# Side-chain changes at a nanobody interface with a DUF1059 protein

A tryptophan sits at the heart of a helical binding site on the target, a DUF1059 domain-containing protein. Around it lie a proline, a leucine, a tyrosine and many lysines and arginines, so the surface mixes nonpolar patches with positive charge.

Target sequence: MKTMTCRQLGGPCDLAHRGKTHDDVINAQDQHLKQAEKDGDAAHQPARDEMKGRWRHPKKSLGWYRDMKQAFAALPED

Starting nanobody sequence: QVQLVESGGGLVQPGRSLRLSCAASGYSDLLYYMAWYRQAPGKQRELVASILRFGDAYYADSVKGRFTISRDNGKNTVYLQMNSLKPEDTAVYYCNVFSDEYWGQGTQVTVSS

Structure prediction before any mutation:
Amino acid sequence: MKTMTCRQLGGPCDLAHRGKTHDDVINAQDQHLKQAEKDGDAAHQPARDEMKGRWRHPKKSLGWYRDMKQAFAALPED
Amino acid sequence: QVQLVESGGGLVQPGRSLRLSCAASGYSDLLYYMAWYRQAPGKQRELVASILRFGDAYYADSVKGRFTISRDNGKNTVYLQMNSLKPEDTAVYYCNVFSDEYWGQGTQVTVSS
């Protein structure tokens, strides 16, 4: 298990996500941003908009995904 | 190195449904982005739908509301549920990851009375 925050994943807050893999924490971040949008949380909306637009820029989005994978791999175990 | 295998095509009457599957194997971050393309005889290959690893999806205007893309990340498999099929949907459907280098063999979908 490792811990990666919303801020480490490109968001504005320090909410911690725990996961065994980079996919676990990226998925948790995606759900967090979706919930923030439903709640009308203006502070998270820019990060949510960026995630919503990733299908339009597949090469840039793959780069971001690889960066998050590498960042997760460098984290200490909990 | 990614290998892609499409299945689920066939001959169906207009208005019917088909579900395509594409199983990916091999090691690649390219599976972050998976897509279905189609190519009718004499036409250019066109994007039908795409999906990111975590579920955000895009659809071509011609298939919106009729087709649904989904994926099972545990199996590295992407699906295309095709409802309300029309003769103009007749094509070979190809699975693709982001790279132009990795395509499946294609699966034929024919919609005809």

All structures and binding outcomes described here are computed, and none has been measured. Residues are numbered sequentially along each chain, without an antibody numbering scheme.

In the starting model, the nanobody's first binding loop, CDR1, meets the target around Tyr65 and Arg66. CDR2 reaches from target Asp23 to Trp55, and CDR3 covers target Pro58, Lys59 and Leu62. Each design is made by mutating the best nanobody so far, called the reference, and is compared with it.

## 1. Asp29→Asn and Tyr33→Leu

In CDR1, Asp29 rests against target Tyr65 and Arg66 and forms salt bridges with Arg66 and Lys69, while Tyr33 lies on target Pro58. Replacing them with asparagine and leucine is predicted to diminish binding, so the starting design remains the reference. No reliable pose emerges. Neutral asparagine cannot keep the salt bridges, a plausible cost, although the two mutations are not separated.

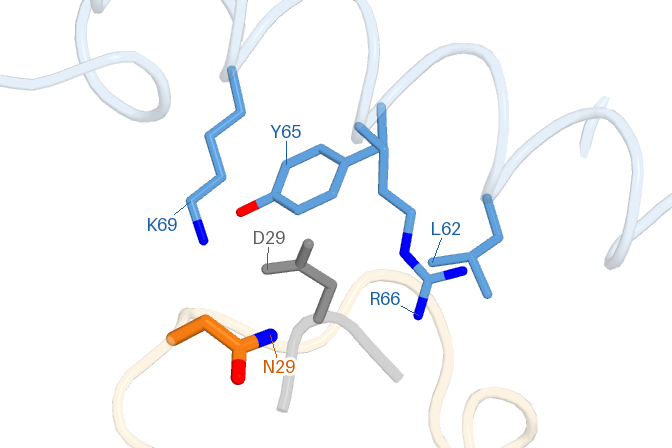
Asp29→Asn is overlaid on the reference pose near target Tyr65, Arg66 and Lys69, with the old side chain gray, the new one orange and target residues blue. Dashes in these pictures mark polar contacts in a single prediction; some don't hold up in repeat predictions, and the text doesn't count them.

## 2. Asp29→Ala and Tyr32→Phe

Alanine replaces the salt-bridging Asp29, and phenylalanine replaces Tyr32, which touches target Ser61 and Tyr65. The design is inferior by the score and is set aside. Its placement on the target is uncertain. CDR1 loses both a carboxylate and a hydroxyl, and either could matter beside this polar, basic helix.

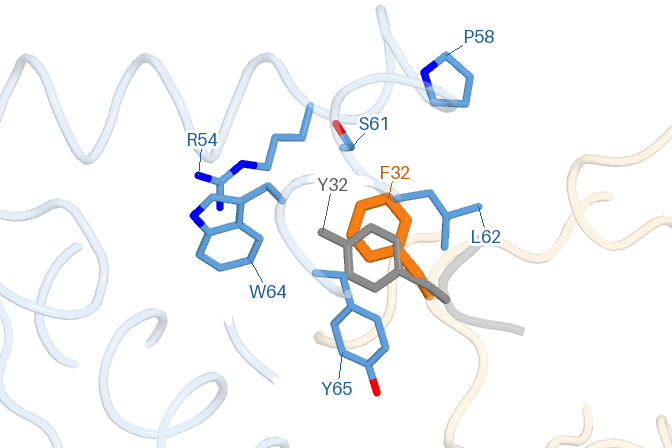
Tyr32→Phe is superimposed on the reference pose beside target Ser61, Trp64 and Tyr65.

## 3. Tyr32→Phe and Leu52→Pro

The same Tyr32 mutation is paired with proline in place of Leu52, a CDR2 residue lying against target Arg54 and Trp55. Predicted affinity decreases, and neither change is kept. The model gives no dependable contacts. Proline restricts the backbone and removes an amide hydrogen, so it may distort CDR2, but the missing tyrosine hydroxyl could also contribute.

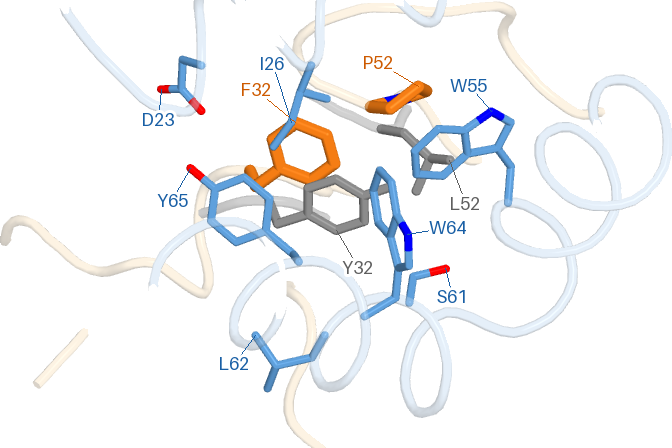
Tyr32→Phe and Leu52→Pro are shown with target Trp55, Ser61, Trp64 and Tyr65.

## 4. Leu30→Lys

Leu30 in CDR1 only grazes target Leu62 and Arg66. With lysine there, the nanobody is predicted to bind far more weakly, and leucine stays. No clear binding geometry is found. Positive charge near target Arg66 may be unfavorable, or leucine may help shape the loop. Evidently a position can be sensitive despite making little direct contact.

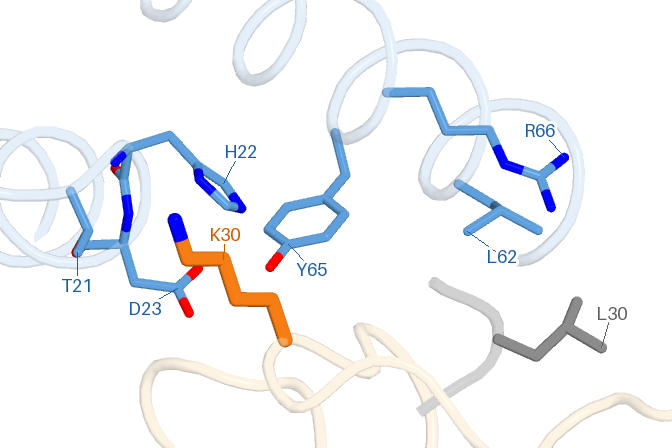
Leu30→Lys is placed on the reference pose near target Leu62, Tyr65 and Arg66.

## 5. Leu30→Trp and Arg53→Lys

The lightly contacting Leu30 becomes tryptophan, while Arg53 in CDR2, which forms a salt bridge with target Asp23, becomes lysine. The pair is far inferior by the score and is dropped. The pose is unresolved. Tryptophan may be too bulky for this position, and lysine, though still positive, lacks arginine's reach and hydrogen-bonding geometry.

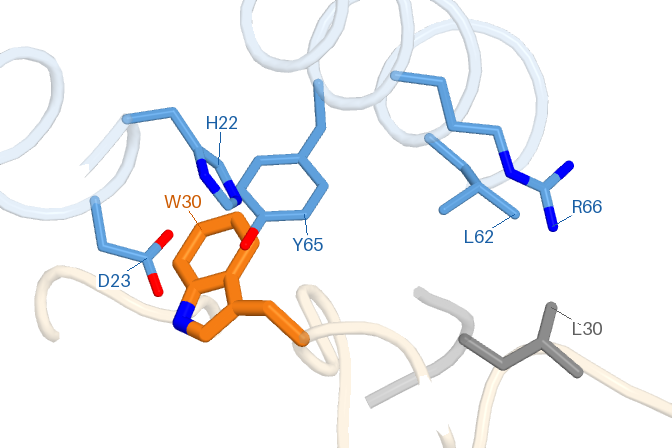
Leu30→Trp is overlaid on the reference pose with target Asp23, Leu62 and Arg66.

## 6. Asp56→Leu

Asp56 in CDR2 makes only glancing contact with target Lys34, Arg48, Met51 and Lys52. Leucine at this position is predicted to diminish binding greatly, so aspartate is retained. The variant has no trustworthy pose. Because the neighboring target residues are mostly basic, the carboxylate probably supplies an electrostatic attraction that does not require close packing.

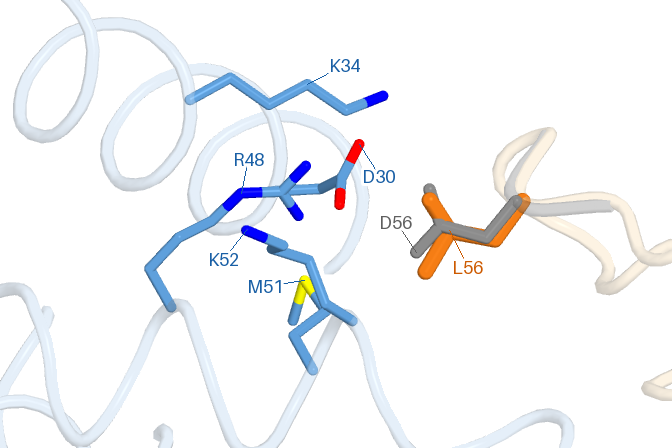
Asp56→Leu is set on the reference pose among target Lys34, Arg48, Met51 and Lys52.

## 7. Asp29→Glu and Tyr32→Val

Glutamate lengthens the acidic side chain that pairs with target Arg66 and Lys69, and valine replaces the ring that meets target Ser61 and Tyr65. Predicted affinity decreases sharply, leaving the reference unchanged. New contacts cannot be assigned with confidence. Keeping the charge is not sufficient here, perhaps because the longer acid is misplaced or because valine cannot fill the space of tyrosine.

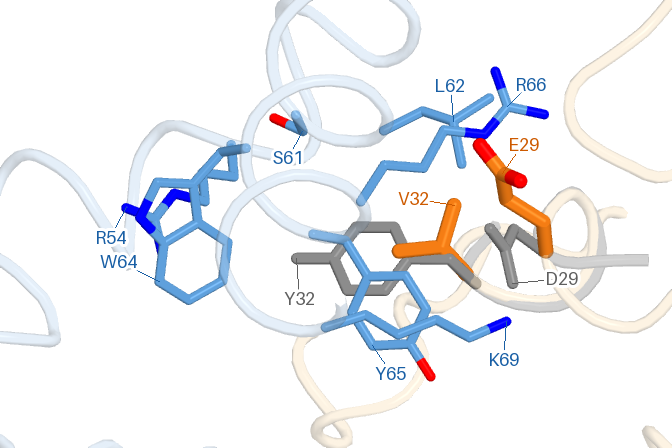
Asp29→Glu and Tyr32→Val are superimposed on the reference pose beside target Ser61, Tyr65, Arg66 and Lys69.

## 8. Asp56→Tyr and Tyr58→Lys

Both mutations fall in CDR2, where Asp56 borders the target's basic patch and Tyr58 leans on target Trp55. This design is predicted to bind much more weakly and is discarded. The model does not settle on a pose. Removing an acid and adding a base plausibly works against a positive surface, and the target's tryptophan also loses an aromatic partner.

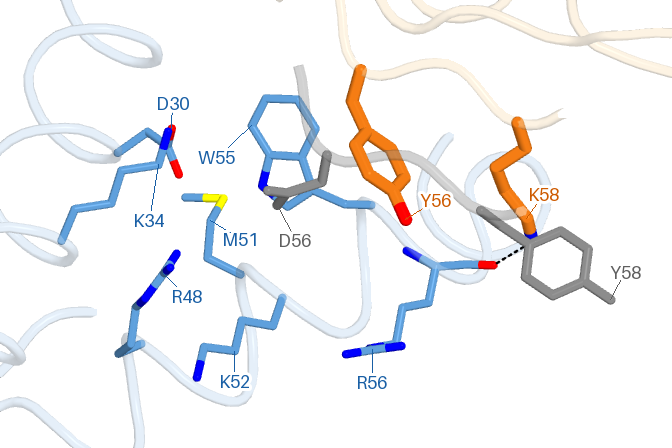
Asp56→Tyr and Tyr58→Lys appear with target Lys34, Arg48, Lys52 and Trp55.

## 9. Phe98→Ile

Phe98 in CDR3 covers target Pro58, Lys59 and Leu62. Exchanging it for isoleucine is predicted to boost binding greatly, and this design becomes the reference. Isoleucine touches the same target residues, so the contacts alone do not explain the gain. A smaller aliphatic side chain may fit this patch more easily than a rigid ring while keeping it covered with hydrocarbon.

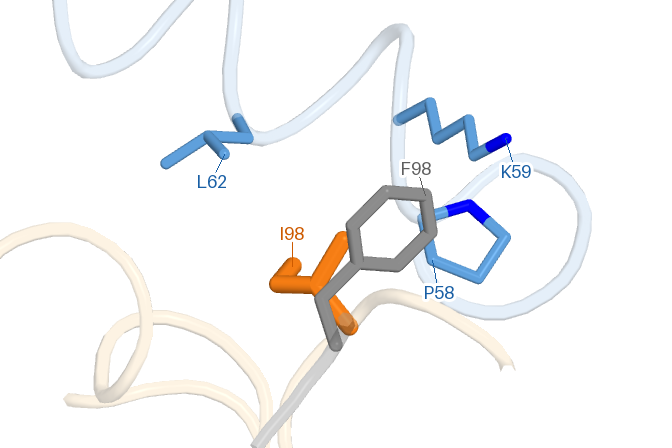
Phe98→Ile is shown against target Pro58, Lys59 and Leu62.

## 10. Tyr32→Phe and Ile98→Phe

Binder Tyr32, beside target Ser61 and Tyr65, loses its hydroxyl, and Ile98, on target Pro58, Lys59 and Leu62, reverts to phenylalanine. The result is far inferior by the score, so design 9 remains the reference. No convincing pose is obtained. Undoing the previous mutation could account for the decline, which leaves the role of the hydroxyl unsettled.

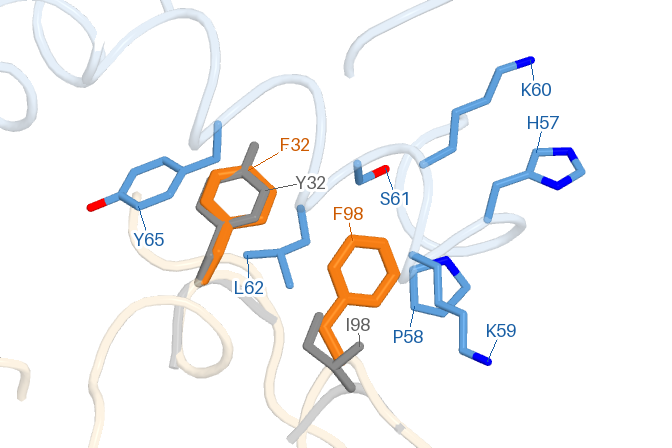
Tyr32→Phe and Ile98→Phe are overlaid on the reference pose near target Pro58, Lys59, Ser61, Leu62 and Tyr65.

## 11. Tyr33→Leu and Ile98→Leu

In the reference, Tyr33 contacts target Trp55 and Pro58, and Ile98 contacts target Pro58, Lys59 and Leu62. With leucine at both positions, predicted affinity increases, and both mutations pass into the new reference.

Leu33 retains target Trp55, while Leu98 retains target Pro58 and Leu62. Elsewhere, binder Tyr32, Leu52 and Asp56 gain contact with target Arg54, Met51 and Lys34, respectively, while binder Tyr32 and Arg53 lose their packing against target Ser61 and Tyr65. These shifts suggest that the loops settle somewhat differently, though neither mutation can be credited alone. Tyr33→Leu also appears in design 1, so its companion mutation or background evidently matters.

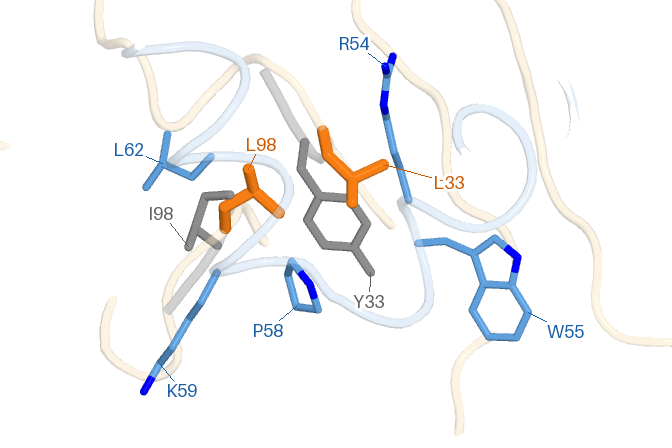
Ile98→Leu and Tyr33→Leu are shown with target Arg54, Trp55, Pro58 and Leu62.

## 12. Leu33→Gln and Tyr58→Trp

Binder Leu33 and Tyr58 both lie against target Trp55. With glutamine and tryptophan in their places, the nanobody is predicted to bind more tightly and becomes the reference.

Gln33 rests on target Arg54 and forms a hydrogen bond to its backbone, while Trp58 maintains the contact with target Trp55. The amide adds a directional interaction that leucine cannot make, and the larger indole may cover more nonpolar surface. Either or both could explain the gain.

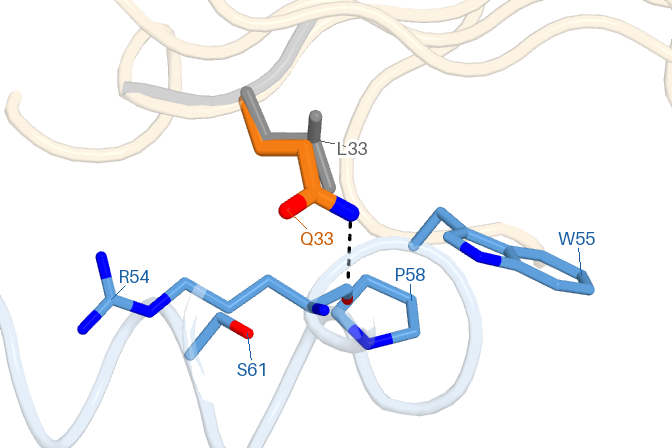
Leu33→Gln appears beside target Arg54, Trp55, Pro58 and Ser61.

## 13. Arg53→Met and Leu98→Gln

Binder Arg53 now forms a hydrogen bond with target Tyr65 as well as its salt bridge with Asp23, and Leu98 sits on target Pro58, Lys59 and Leu62. Substituting methionine and glutamine is predicted to diminish binding severely, and both are rejected. The bound arrangement is uncertain. Methionine cannot reproduce arginine's polar interactions, and glutamine brings an amide to a largely nonpolar patch, so both may be costly.

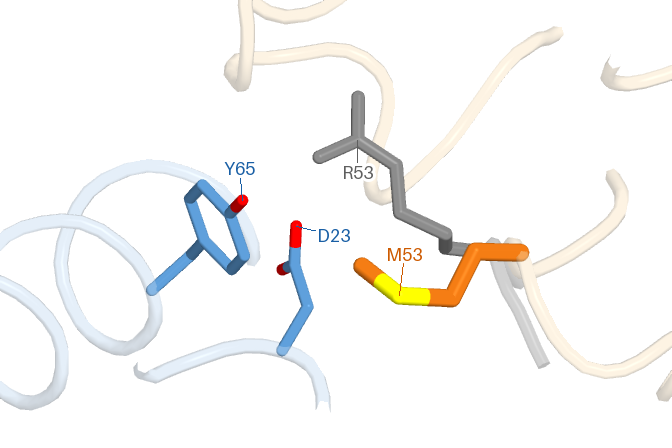
Arg53→Met is shown with target Asp23 and Tyr65.

## 14. Gln33→Phe and Trp58→Tyr

Phenylalanine replaces Gln33, the partner of the target's Arg54 backbone, and Trp58, on target Trp55, returns to tyrosine. Predicted affinity decreases steeply, so design 12 stays the reference.

Phe33 contacts target Trp55 and Pro58 but cannot supply the hydrogen bond, and Tyr58 still meets target Trp55. Binder Arg53 also loses its hydrogen bond to target Tyr65. The lost polar interactions are a likely cause, possibly compounded by the smaller ring at binder position 58.

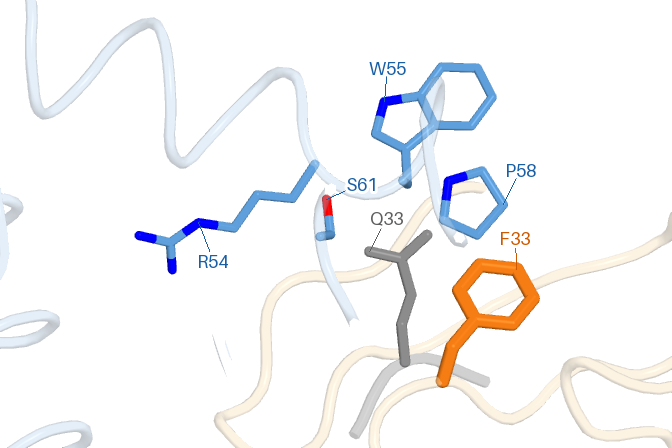
Gln33→Phe is drawn among target Arg54, Trp55, Pro58 and Ser61.

## 15. Ser99→Asn

Ser99 in CDR3 only brushes target Pro58. Asparagine leaves predicted affinity essentially unchanged, and the reference keeps serine. Asn99 makes no persistent contact with the target, which suggests that exchanging these small polar residues has little bearing on the interface.

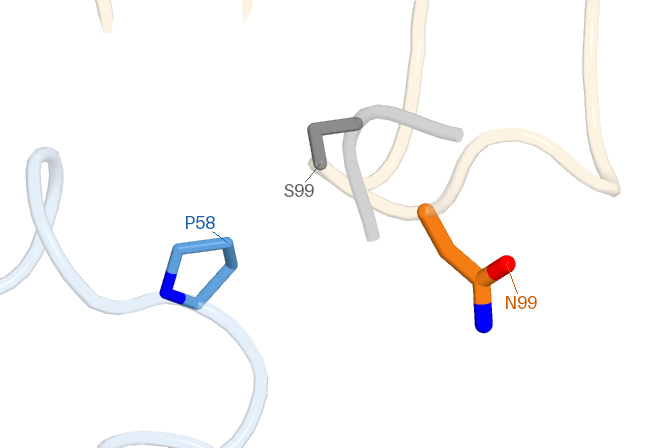
Ser99→Asn is shown near target Pro58.

## 16. Leu30→Tyr

Tyrosine replaces binder Leu30, which lies at the fringe of target Leu62 and Arg66. The design is inferior by the score and is not carried forward. Tyr30 settles against target Leu62, but neighboring binder Asp29 loses its packing with target Arg66. The ring may gain its own contact at the expense of the loop's fit, consistent with the earlier replacements of this leucine.

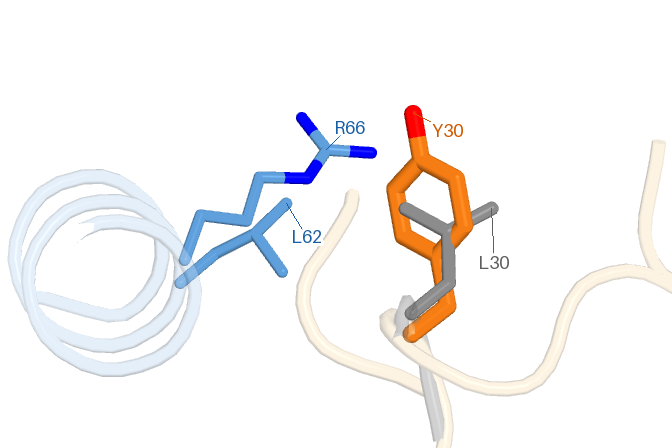
Leu30→Tyr appears next to target Leu62 and Arg66.

## 17. Leu52→Phe and Leu98→Ile

Binder Leu52 touches target Arg54, and Leu98 touches target Pro58, Lys59 and Leu62. Changing them to phenylalanine and isoleucine gives a design predicted to bind far more weakly, and the reference stands.

Phe52 reaches both Arg54 and Trp55 of the target, while Ile98 meets only Pro58 and Leu62. Binder Tyr32 loses a hydrogen bond to target Arg54. Binder Asp56 leaves target Met51 and gains a salt bridge with Lys34, but also approaches the like charge of target Asp30. Since isoleucine is well tolerated in design 9, displacement of CDR2 by the new ring is a reasonable explanation, although that mutation is not tested alone.

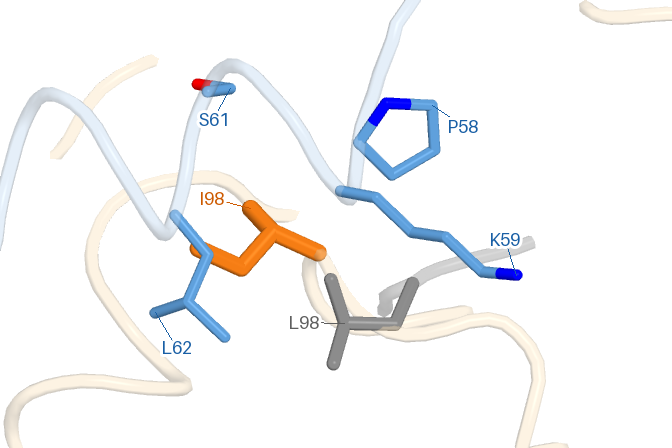
Leu98→Ile is shown with target Pro58, Lys59, Ser61 and Leu62.

## What the predictions favor

Design 12 is the best overall. It carries Tyr33→Gln, Tyr58→Trp and Phe98→Leu relative to the starting nanobody, is far superior to it by the score, and has a confidently modelled interface.

Final sequence: QVQLVESGGGLVQPGRSLRLSCAASGYSDLLYQMAWYRQAPGKQRELVASILRFGDAWYADSVKGRFTISRDNGKNTVYLQMNSLKPEDTAVYYCNVLSDEYWGQGTQVTVSS

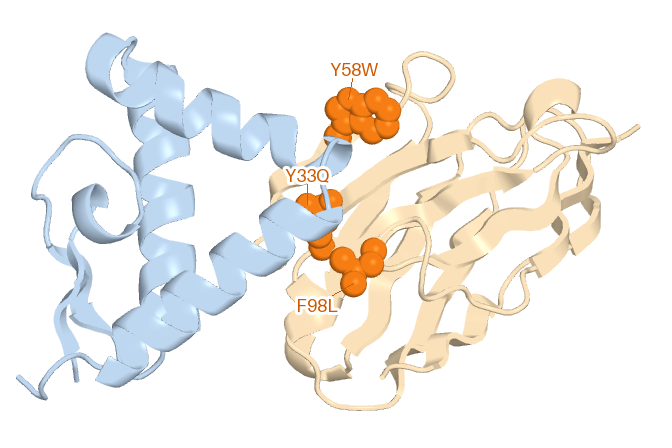
The whole final complex shows the target in pale blue, the binder in pale orange and the side chains that differ from the start as orange spheres.

The predictions favor a branched aliphatic residue, leucine or isoleucine, at binder position 98, over target Pro58, Lys59 and Leu62. Replacing phenylalanine there is the only gain traced to a single mutation. They also favor Gln33 and Trp58 together, offering a hydrogen bond to the target's Arg54 backbone and a broad ring to its Trp55. Binder Leu52 and framework Leu47 add packing against target Arg54 and Trp55, respectively. Binder Tyr32 hydrogen-bonds to target Arg54 and lies on Ser61, Trp64 and Tyr65, while binder Phe54, never varied, covers target Asp23, Ile26 and Asn27.

Around this center, the favored design matches the target's charges. Binder Asp29 pairs with target Arg66 and Lys69, Asp56 with target Arg48, and the untested Asp100 and Glu101 with target Lys59. Binder Arg53 supplies the opposite charge for target Asp23.

The predictions argue against replacing binder Leu30 with lysine or a large aromatic residue, and against removing the acid at position 56. Paired mutations give less direct warnings against altering Asp29, Tyr32 or Arg53, and against proline or phenylalanine at 52, phenylalanine at 33, lysine at 58 and glutamine at 98. Overall, they favor nonpolar side chains sized to the target's central patches, supported by well-placed hydrogen bonds and a mostly acidic rim.